# Reshaping a minibinder against an Agromyces ACT domain protein

The target is an ACT domain-containing protein from Agromyces, and the sequence here may be just one domain of it.

Target sequence: MAKDLLVTLEDQPGEGARLGEALGNAGVNIEGLCAIMDGGTGTVHVLVDDVAGARTALEGAGLTIEAETDVIVSPPLPDPDLDTPGRFGAMARAIADAGINITLVYVASRNRVVLATSDNQRATQLLQSMM

The starting minibinder, 74 residues long: RRLRELIEEALREAGVDPDDVDIDQVIDLAYDFIYPEFDEDDLDGVEVNAFRNEKGDLVIVIALDGFVYIRIIN

Computed backbone of the complex, before any changes:
Amino acid sequence: MAKDLLVTLEDQPGEGARLGEALGNAGVNIEGLCAIMDGGTGTVHVLVDDVAGARTALEGAGLTIEAETDVIVSPPLPDPDLDTPGRFGAMARAIADAGINITLVYVASRNRVVLATSDNQRATQLLQSMM
Amino acid sequence: RRLRELIEEALREAGVDPDDVDIDQVIDLAYDFIYPEFDEDDLDGVEVNAFRNEKGDLVIVIALDGFVYIRIIN
Repeated sequence: MAKDLLVTLEDQPGEGARLGEALGNAGVNIEGLCAIMDGGTGTVHVLVDDVAGARTALEGAGLTIEAETDVIVSPPLPDPDLDTPGRFGAMARAIADAGINITLVYVASRNRVVLATSDNQRATQLLQSMM
Repeated sequence: RRLRELIEEALREAGVDPDDVDIDQVIDLAYDFIYPEFDEDDLDGVEVNAFRNEKGDLVIVIALDGFVYIRIIN
């Protein structure tokens, strides 16, 4: 099961490379990454399929994992003619109408949508029943 | 074609004078996260957007194939 790892980095050259090299040297595939840099502090969301391998590699490189979050990962969407503006809106509306909060969203490689919610099991069932 | 030009265009669309932003710093720091093989002269697949958030901060987003770099300037 894929997980999102939250890692804090200093906002300086080489920090992202250290993260990527640690995972790459351990054979851990990065399925998606979102780095947010704000005022000298960086937070990085990284999607991995080998959580145990990632944890070992990152800790071995001196990087701290602040959080691990179970996520819903969509299948790869068709090529760029996907209806990105309408598709996210419809998914978000359905989840909100069910009383479920979306806490994290980004796009992973191959146009996959990554979601974390207040209730991933219900969100998954809801989205599957709509397909 | 050049990442600088994409950032400048996004800033202008957001109503921001590109001269008010240290674009070279943004580029230098983004490279750690957007693959080492990224060439400033080969921008295929790179998207750049800029906007102001609700706090008024300038947000610059640089994305390539599921790798996203976000710079927030207060």

The site centers on a target strand, Leu33 to Met37, and a nearby loop, Asp11 to Gly14, that leads into a helix. The binder pairs its third strand with the target's strand and rests its second helix against the loop.

All structures and binding effects here are computed, not measured. Each round makes one substitution in the parent, the best binder design so far.

## Round 1: leucine in place of Phe67

Phe67, on the binder's third strand, lies against target Ile30 and Leu33. What does leucine do here?

Prediction: Binding is about level with the parent, which stays. Leucine only grazes those residues, so the ring's fuller contact seems dispensable.

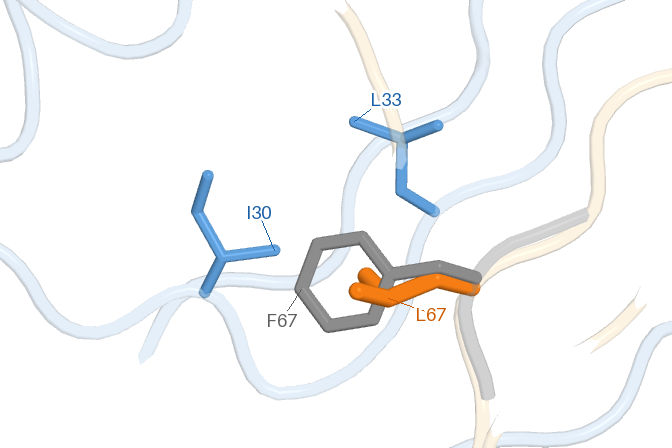
Leucine (orange) in place of Phe67 (gray), with target Ile30 and Leu33 (blue). The close-ups each come from a single predicted structure, whose polar contacts are dashed; some don't hold up in repeat predictions, and the text doesn't count them.

## Round 2: tryptophan in place of Ile70

On the same strand, Ile70 makes backbone hydrogen bonds with target Ala35 and Met37 and touches Ile36. How does a larger side chain fare?

Prediction: The variant is a poorer predicted binder and is dropped. It has no reliable bound position, perhaps because the bulky ring disrupts strand pairing.

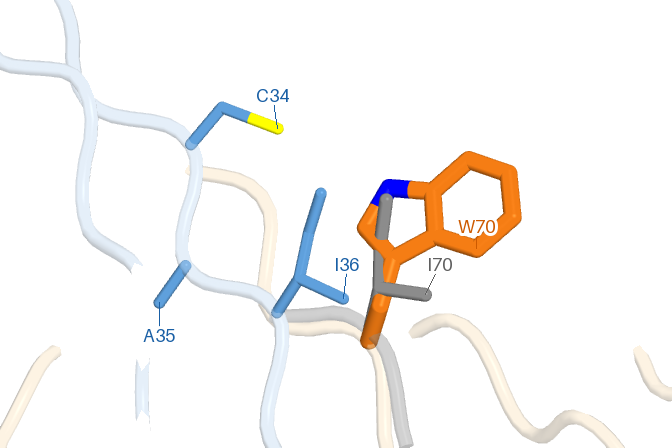
Tryptophan in place of Ile70, with target Cys34, Ala35 and Ile36.

## Round 3: isoleucine in place of Phe33

From the binder's second helix, Phe33 nestles among target Leu9, Gly16, Leu33, Ala35, Met37 and Val44. Does its ring matter?

Prediction: Little changes, and Phe33 stays. Isoleucine reaches only target Gly16 and Ala35, and binder Leu29 loses target Pro13. Partial hydrophobic cover may be enough.

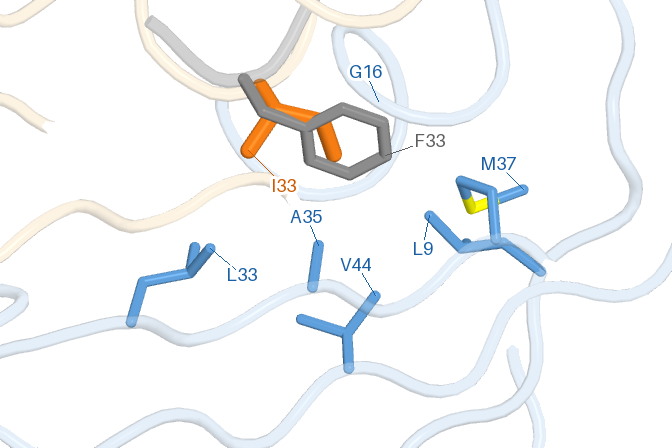
Isoleucine in place of Phe33, with target Leu9, Gly16, Leu33, Ala35, Met37 and Val44.

## Round 4: leucine in place of Gly66

Gly66, in the loop before the binder's third strand, shares a backbone hydrogen bond with target Leu33. What follows from adding a side chain?

Prediction: Leucine makes a poorer predicted binder, so glycine remains. The variant's placement is uncertain, leaving no dependable contacts to explain why.

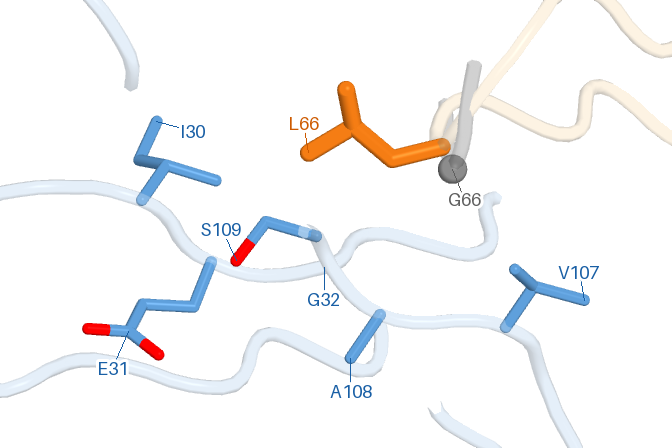
Leucine in place of Gly66, with target Ile30 to Gly32 and Val107 to Ser109.

## Round 5: phenylalanine in place of Arg71

Arg71, on the binder's third strand, forms a salt bridge with target Asp11. What if an aromatic ring replaces the charge?

Prediction: This is a far poorer predicted binder, with no convincing docked arrangement, and it is discarded. A nonpolar ring probably makes a poor neighbor for the acidic Asp11.

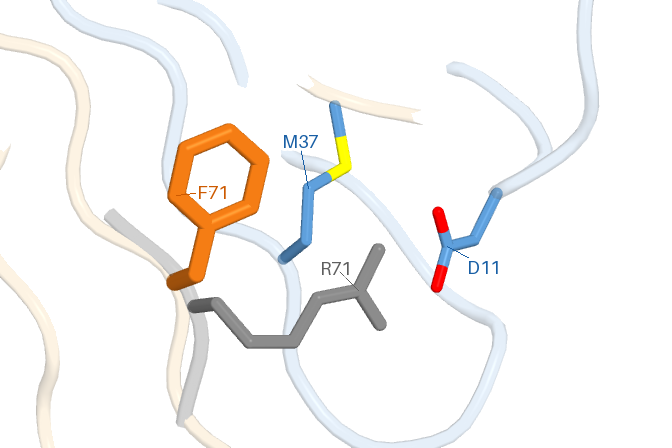
Phenylalanine in place of Arg71, overlaid on the parent's pose, with target Asp11 and Met37.

## Round 6: histidine in place of Arg71

The parent still pairs Arg71 with target Asp11. How does a smaller, polar ring compare?

Prediction: The two designs are roughly tied, and arginine stays. Histidine loses the salt bridge and just brushes target Met37, while binder Tyr69 gains contact with target Ala35. Polarity may suffice without the bridge itself.

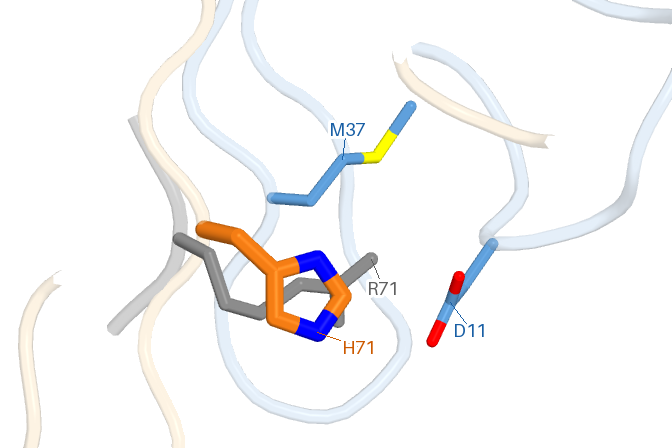
Histidine in place of Arg71, with target Asp11 and Met37.

## Round 7: valine in place of Phe67

Binder Phe67 covers target Ile30 and Leu33. What happens with a short, branched side chain?

Prediction: The result is a poorer predicted binder, and it is set aside. Valine skims Leu33 and misses Ile30. Since leucine is tolerated, reach probably matters more than aromaticity.

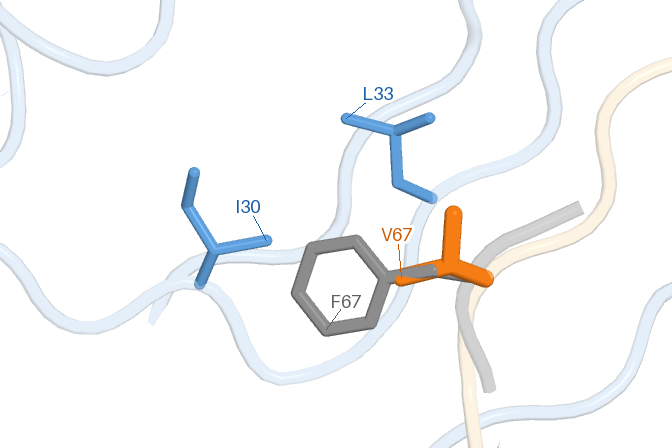
Valine in place of Phe67, with target Ile30 and Leu33.

## Round 8: valine in place of Ile70

Binder Ile70 leans on target Ile36, between backbone bonds to Ala35 and Met37. Does removing one carbon register?

Prediction: It makes no clear difference, and the parent stands. Valine keeps all these contacts, and its similar branching likely suits the strand equally well.

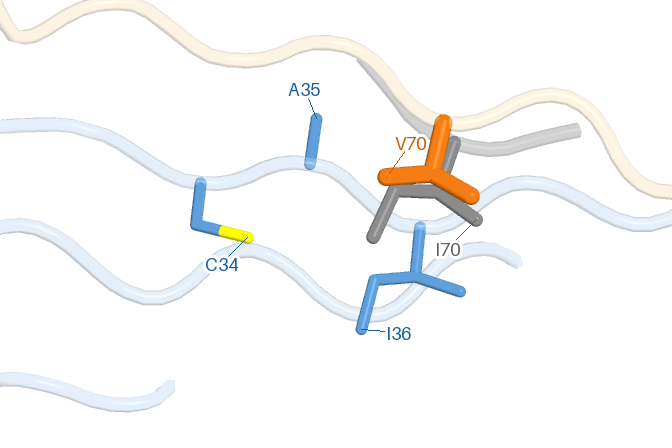
Valine in place of Ile70, with target Cys34, Ala35 and Ile36.

## Round 9: proline in place of Arg71

Binder Arg71 reaches target Asp11 from within the paired strand. What is proline's effect?

Prediction: The parent stays, as this is a much poorer predicted binder that cannot be placed with confidence. Proline removes the charge and a backbone hydrogen bond donor, and probably distorts the strand.

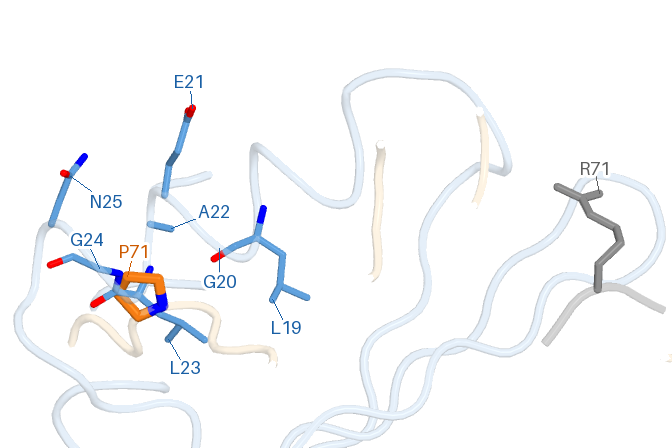
Proline in place of Arg71, overlaid on the parent's pose, with target Leu19 to Asn25.

## Round 10: glutamine in place of Ile72

Further along the binder's strand, Ile72 bonds to the backbone of target Met37 and touches Asp38. How does a polar side chain do?

Prediction: Glutamine gives a poorer predicted binder and is not kept. The contacts are unchanged and do not explain this, though isoleucine's preference for strands may contribute.

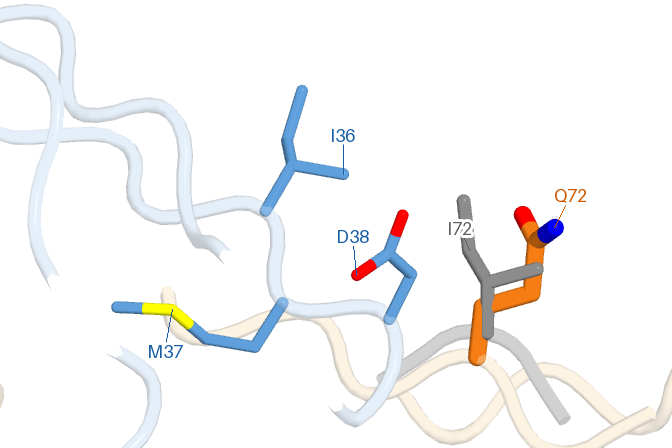
Glutamine in place of Ile72, with target Ile36, Met37 and Asp38.

## Round 11: glutamine in place of Val68

Val68, also on the binder's third strand, makes backbone bonds with target Leu33 and Ala35 and sits against Cys34. What does a longer, polar side chain change?

Prediction: This is a better predicted binder and becomes the parent. Gln68 keeps those contacts, touches target Val107 and hydrogen bonds to its backbone. That extra reach to another target strand likely explains the gain.

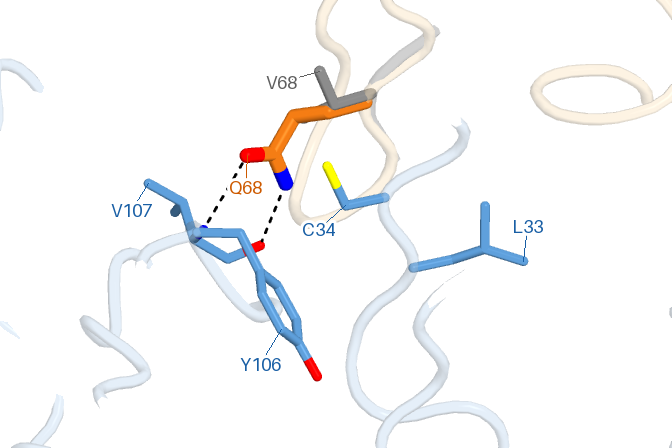
Glutamine in place of Val68, with target Leu33, Cys34, Tyr106 and Val107.

## Round 12: tyrosine in place of Gly66

Binder Gly66 meets target Leu33 through its backbone alone. What does a large ring do in this loop?

Prediction: The outcome is about even, so glycine stays. Tyrosine keeps the backbone bond and spreads over target Glu31, Gly32 and Val107 to Ser109, but binder Asp65 loses target Ser109 and Arg110. Gains and losses may cancel.

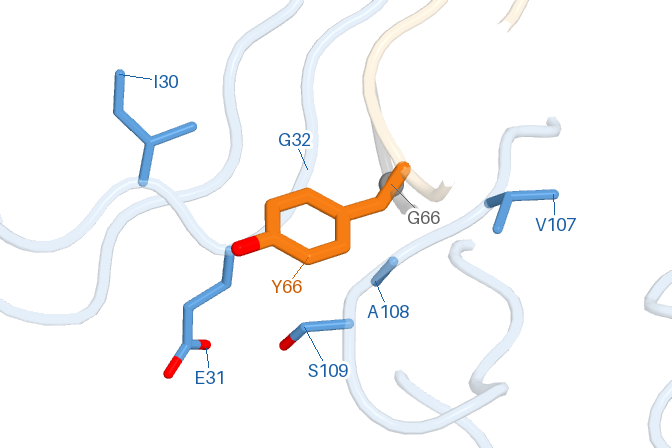
Tyrosine in place of Gly66, with target Ile30 to Gly32 and Val107 to Ser109.

## Round 13: phenylalanine in place of Tyr69

Tyr69, on the binder's third strand, rests on target Met37. Does removing its hydroxyl matter?

Prediction: Phenylalanine yields a better predicted binder and is carried forward. It still touches Met37. Binder Asp28 now meets target Pro13, and binder Asp32 and Arg71 hydrogen bond to the backbones of target Gly16 and Met37, respectively. The benefit may come from these neighbors settling differently.

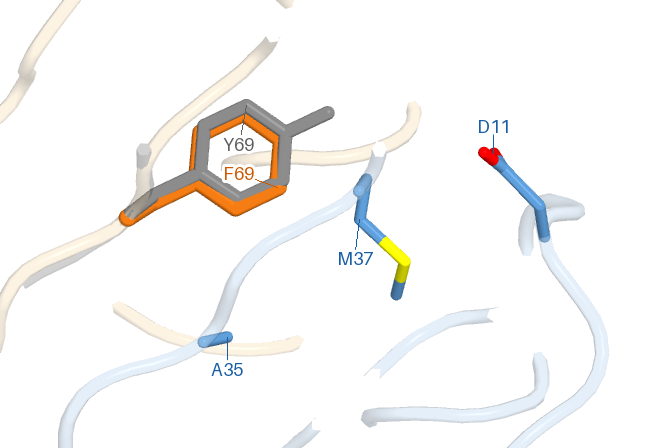
Phenylalanine in place of Tyr69, with target Asp11, Ala35 and Met37.

## Round 14: alanine in place of Arg71

Binder Arg71 now touches target Met37 and bonds to its backbone, besides pairing with Asp11. What if only a methyl group remains?

Prediction: Arginine stays, because alanine makes a poorer predicted binder. It hardly reaches Met37, and binder Asp28 and Leu29 lose their hold on the target loop. Removing the polar partner for Asp11 probably loosens this region.

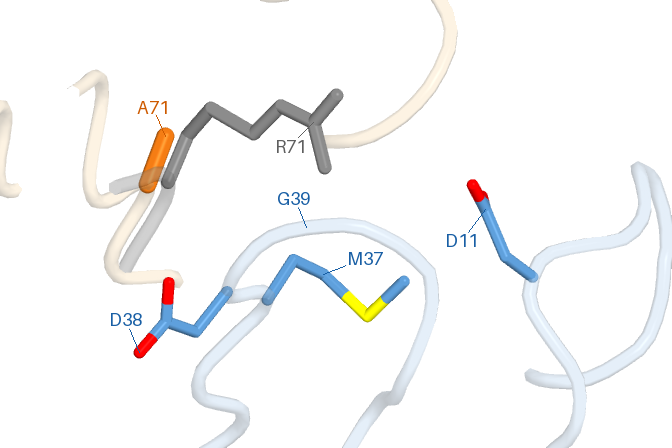
Alanine in place of Arg71, with target Asp11, Met37, Asp38 and Gly39.

## Round 15: asparagine in place of Phe33

Binder Phe33 covers the hydrophobic patch around target Leu9, Ala35 and Val44. How does a small amide compare?

Prediction: It is a poorer predicted binder and is dropped. Asparagine touches only Ala35. Binder Asp32 gains a backbone bond with target Ala17, but binder Asp28 and Leu29 lose their loop contacts. Given isoleucine's result, the patch seems to need hydrophobic character more than a ring.

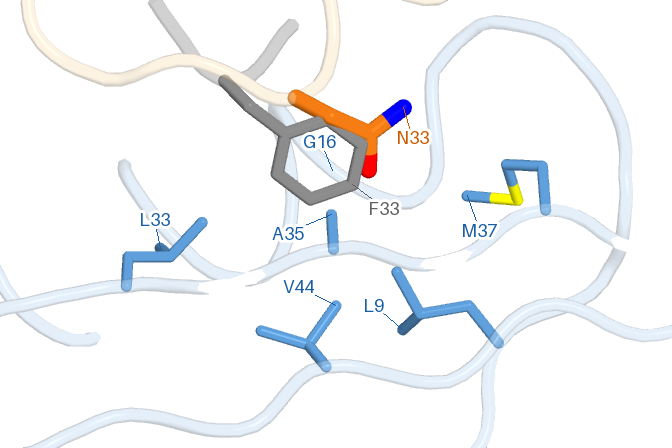
Asparagine in place of Phe33, with target Leu9, Gly16, Leu33, Ala35, Met37 and Val44.

## Round 16: arginine in place of Leu29

Leu29, on the binder's second helix, lies against target Gln12 and Pro13. What does a positive charge do here?

Prediction: A better predicted binder results, and it becomes the parent. Arginine keeps both contacts and adds a salt bridge to target Asp11, the likely source of the gain. Binder Tyr35 also gains bonds to the backbones of target Gly16 and Gly20, while binder Asp28 and Asp32 give up some contacts.

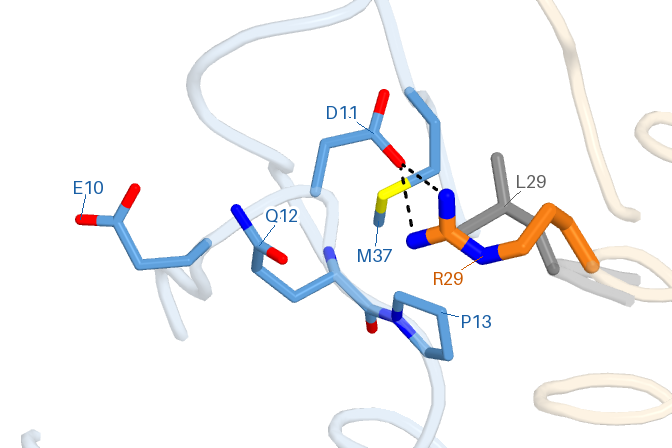
Arginine in place of Leu29, with target Glu10 to Pro13 and Met37.

## Round 17: isoleucine in place of Arg71

Binder Arg71 now shares target Asp11 with binder Arg29. How does a hydrophobic, strand-favoring residue fare?

Prediction: The variant is a poorer predicted binder, so Arg71 remains. Isoleucine contacts target Met37 instead of Asp11. Binder Asp32 gains contacts, but Arg29 loses target Gln12 and Pro13, and Tyr35 loses its bond to target Gly16. Arg29 apparently cannot compensate for a nonpolar residue here.

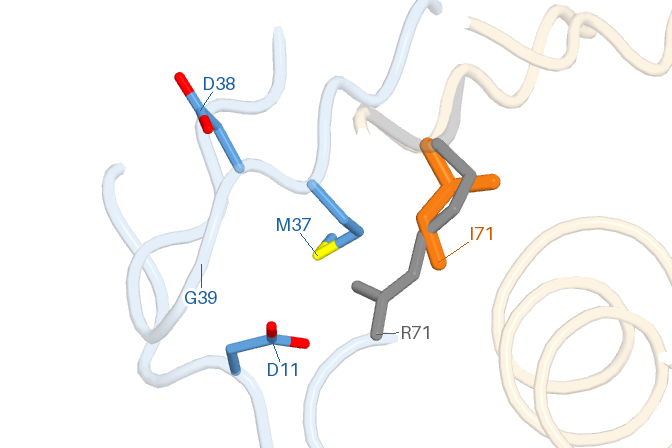
Isoleucine in place of Arg71, with target Asp11, Met37, Desp38 and Gly39.

## The design with Arg29, Gln68 and Phe69

The best design overall comes from round 16. With arginine in place of Leu29, glutamine in place of Val68 and phenylalanine in place of Tyr69, it is a far better predicted binder than the start, and its interface is modelled with confidence.

Final sequence: RRLRELIEEALREAGVDPDDVDIDQVIDRAYDFIYPEFDEDDLDGVEVNAFRNEKGDLVIVIALDGFQFIRIIN

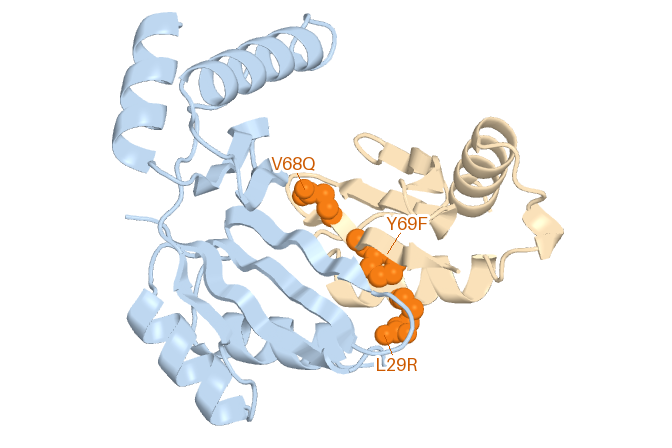
The final complex, with the target pale blue, the binder pale orange, and binder Arg29, Gln68 and Phe69 as orange spheres.

## What this target wants from a binder

The predictions favor backbone pairing between binder positions 66, 68, 70 and 72 and target Leu33, Ala35 and Met37. Along that binder strand, they prefer phenylalanine or leucine at 67, glutamine at 68 to reach target Val107, phenylalanine at 69, isoleucine or valine at 70, and isoleucine at 72. They also favor a sizable hydrophobic residue at binder position 33, and arginines at 29 and 71 facing target Asp11. Histidine at 71 is tolerated in the starting design.

In the binder, the predictions argue against nonpolar residues at 71, especially phenylalanine and proline. They also disfavor asparagine at 33, valine at 67, tryptophan at 70, glutamine at 72 and leucine at 66, where glycine or tyrosine serves instead.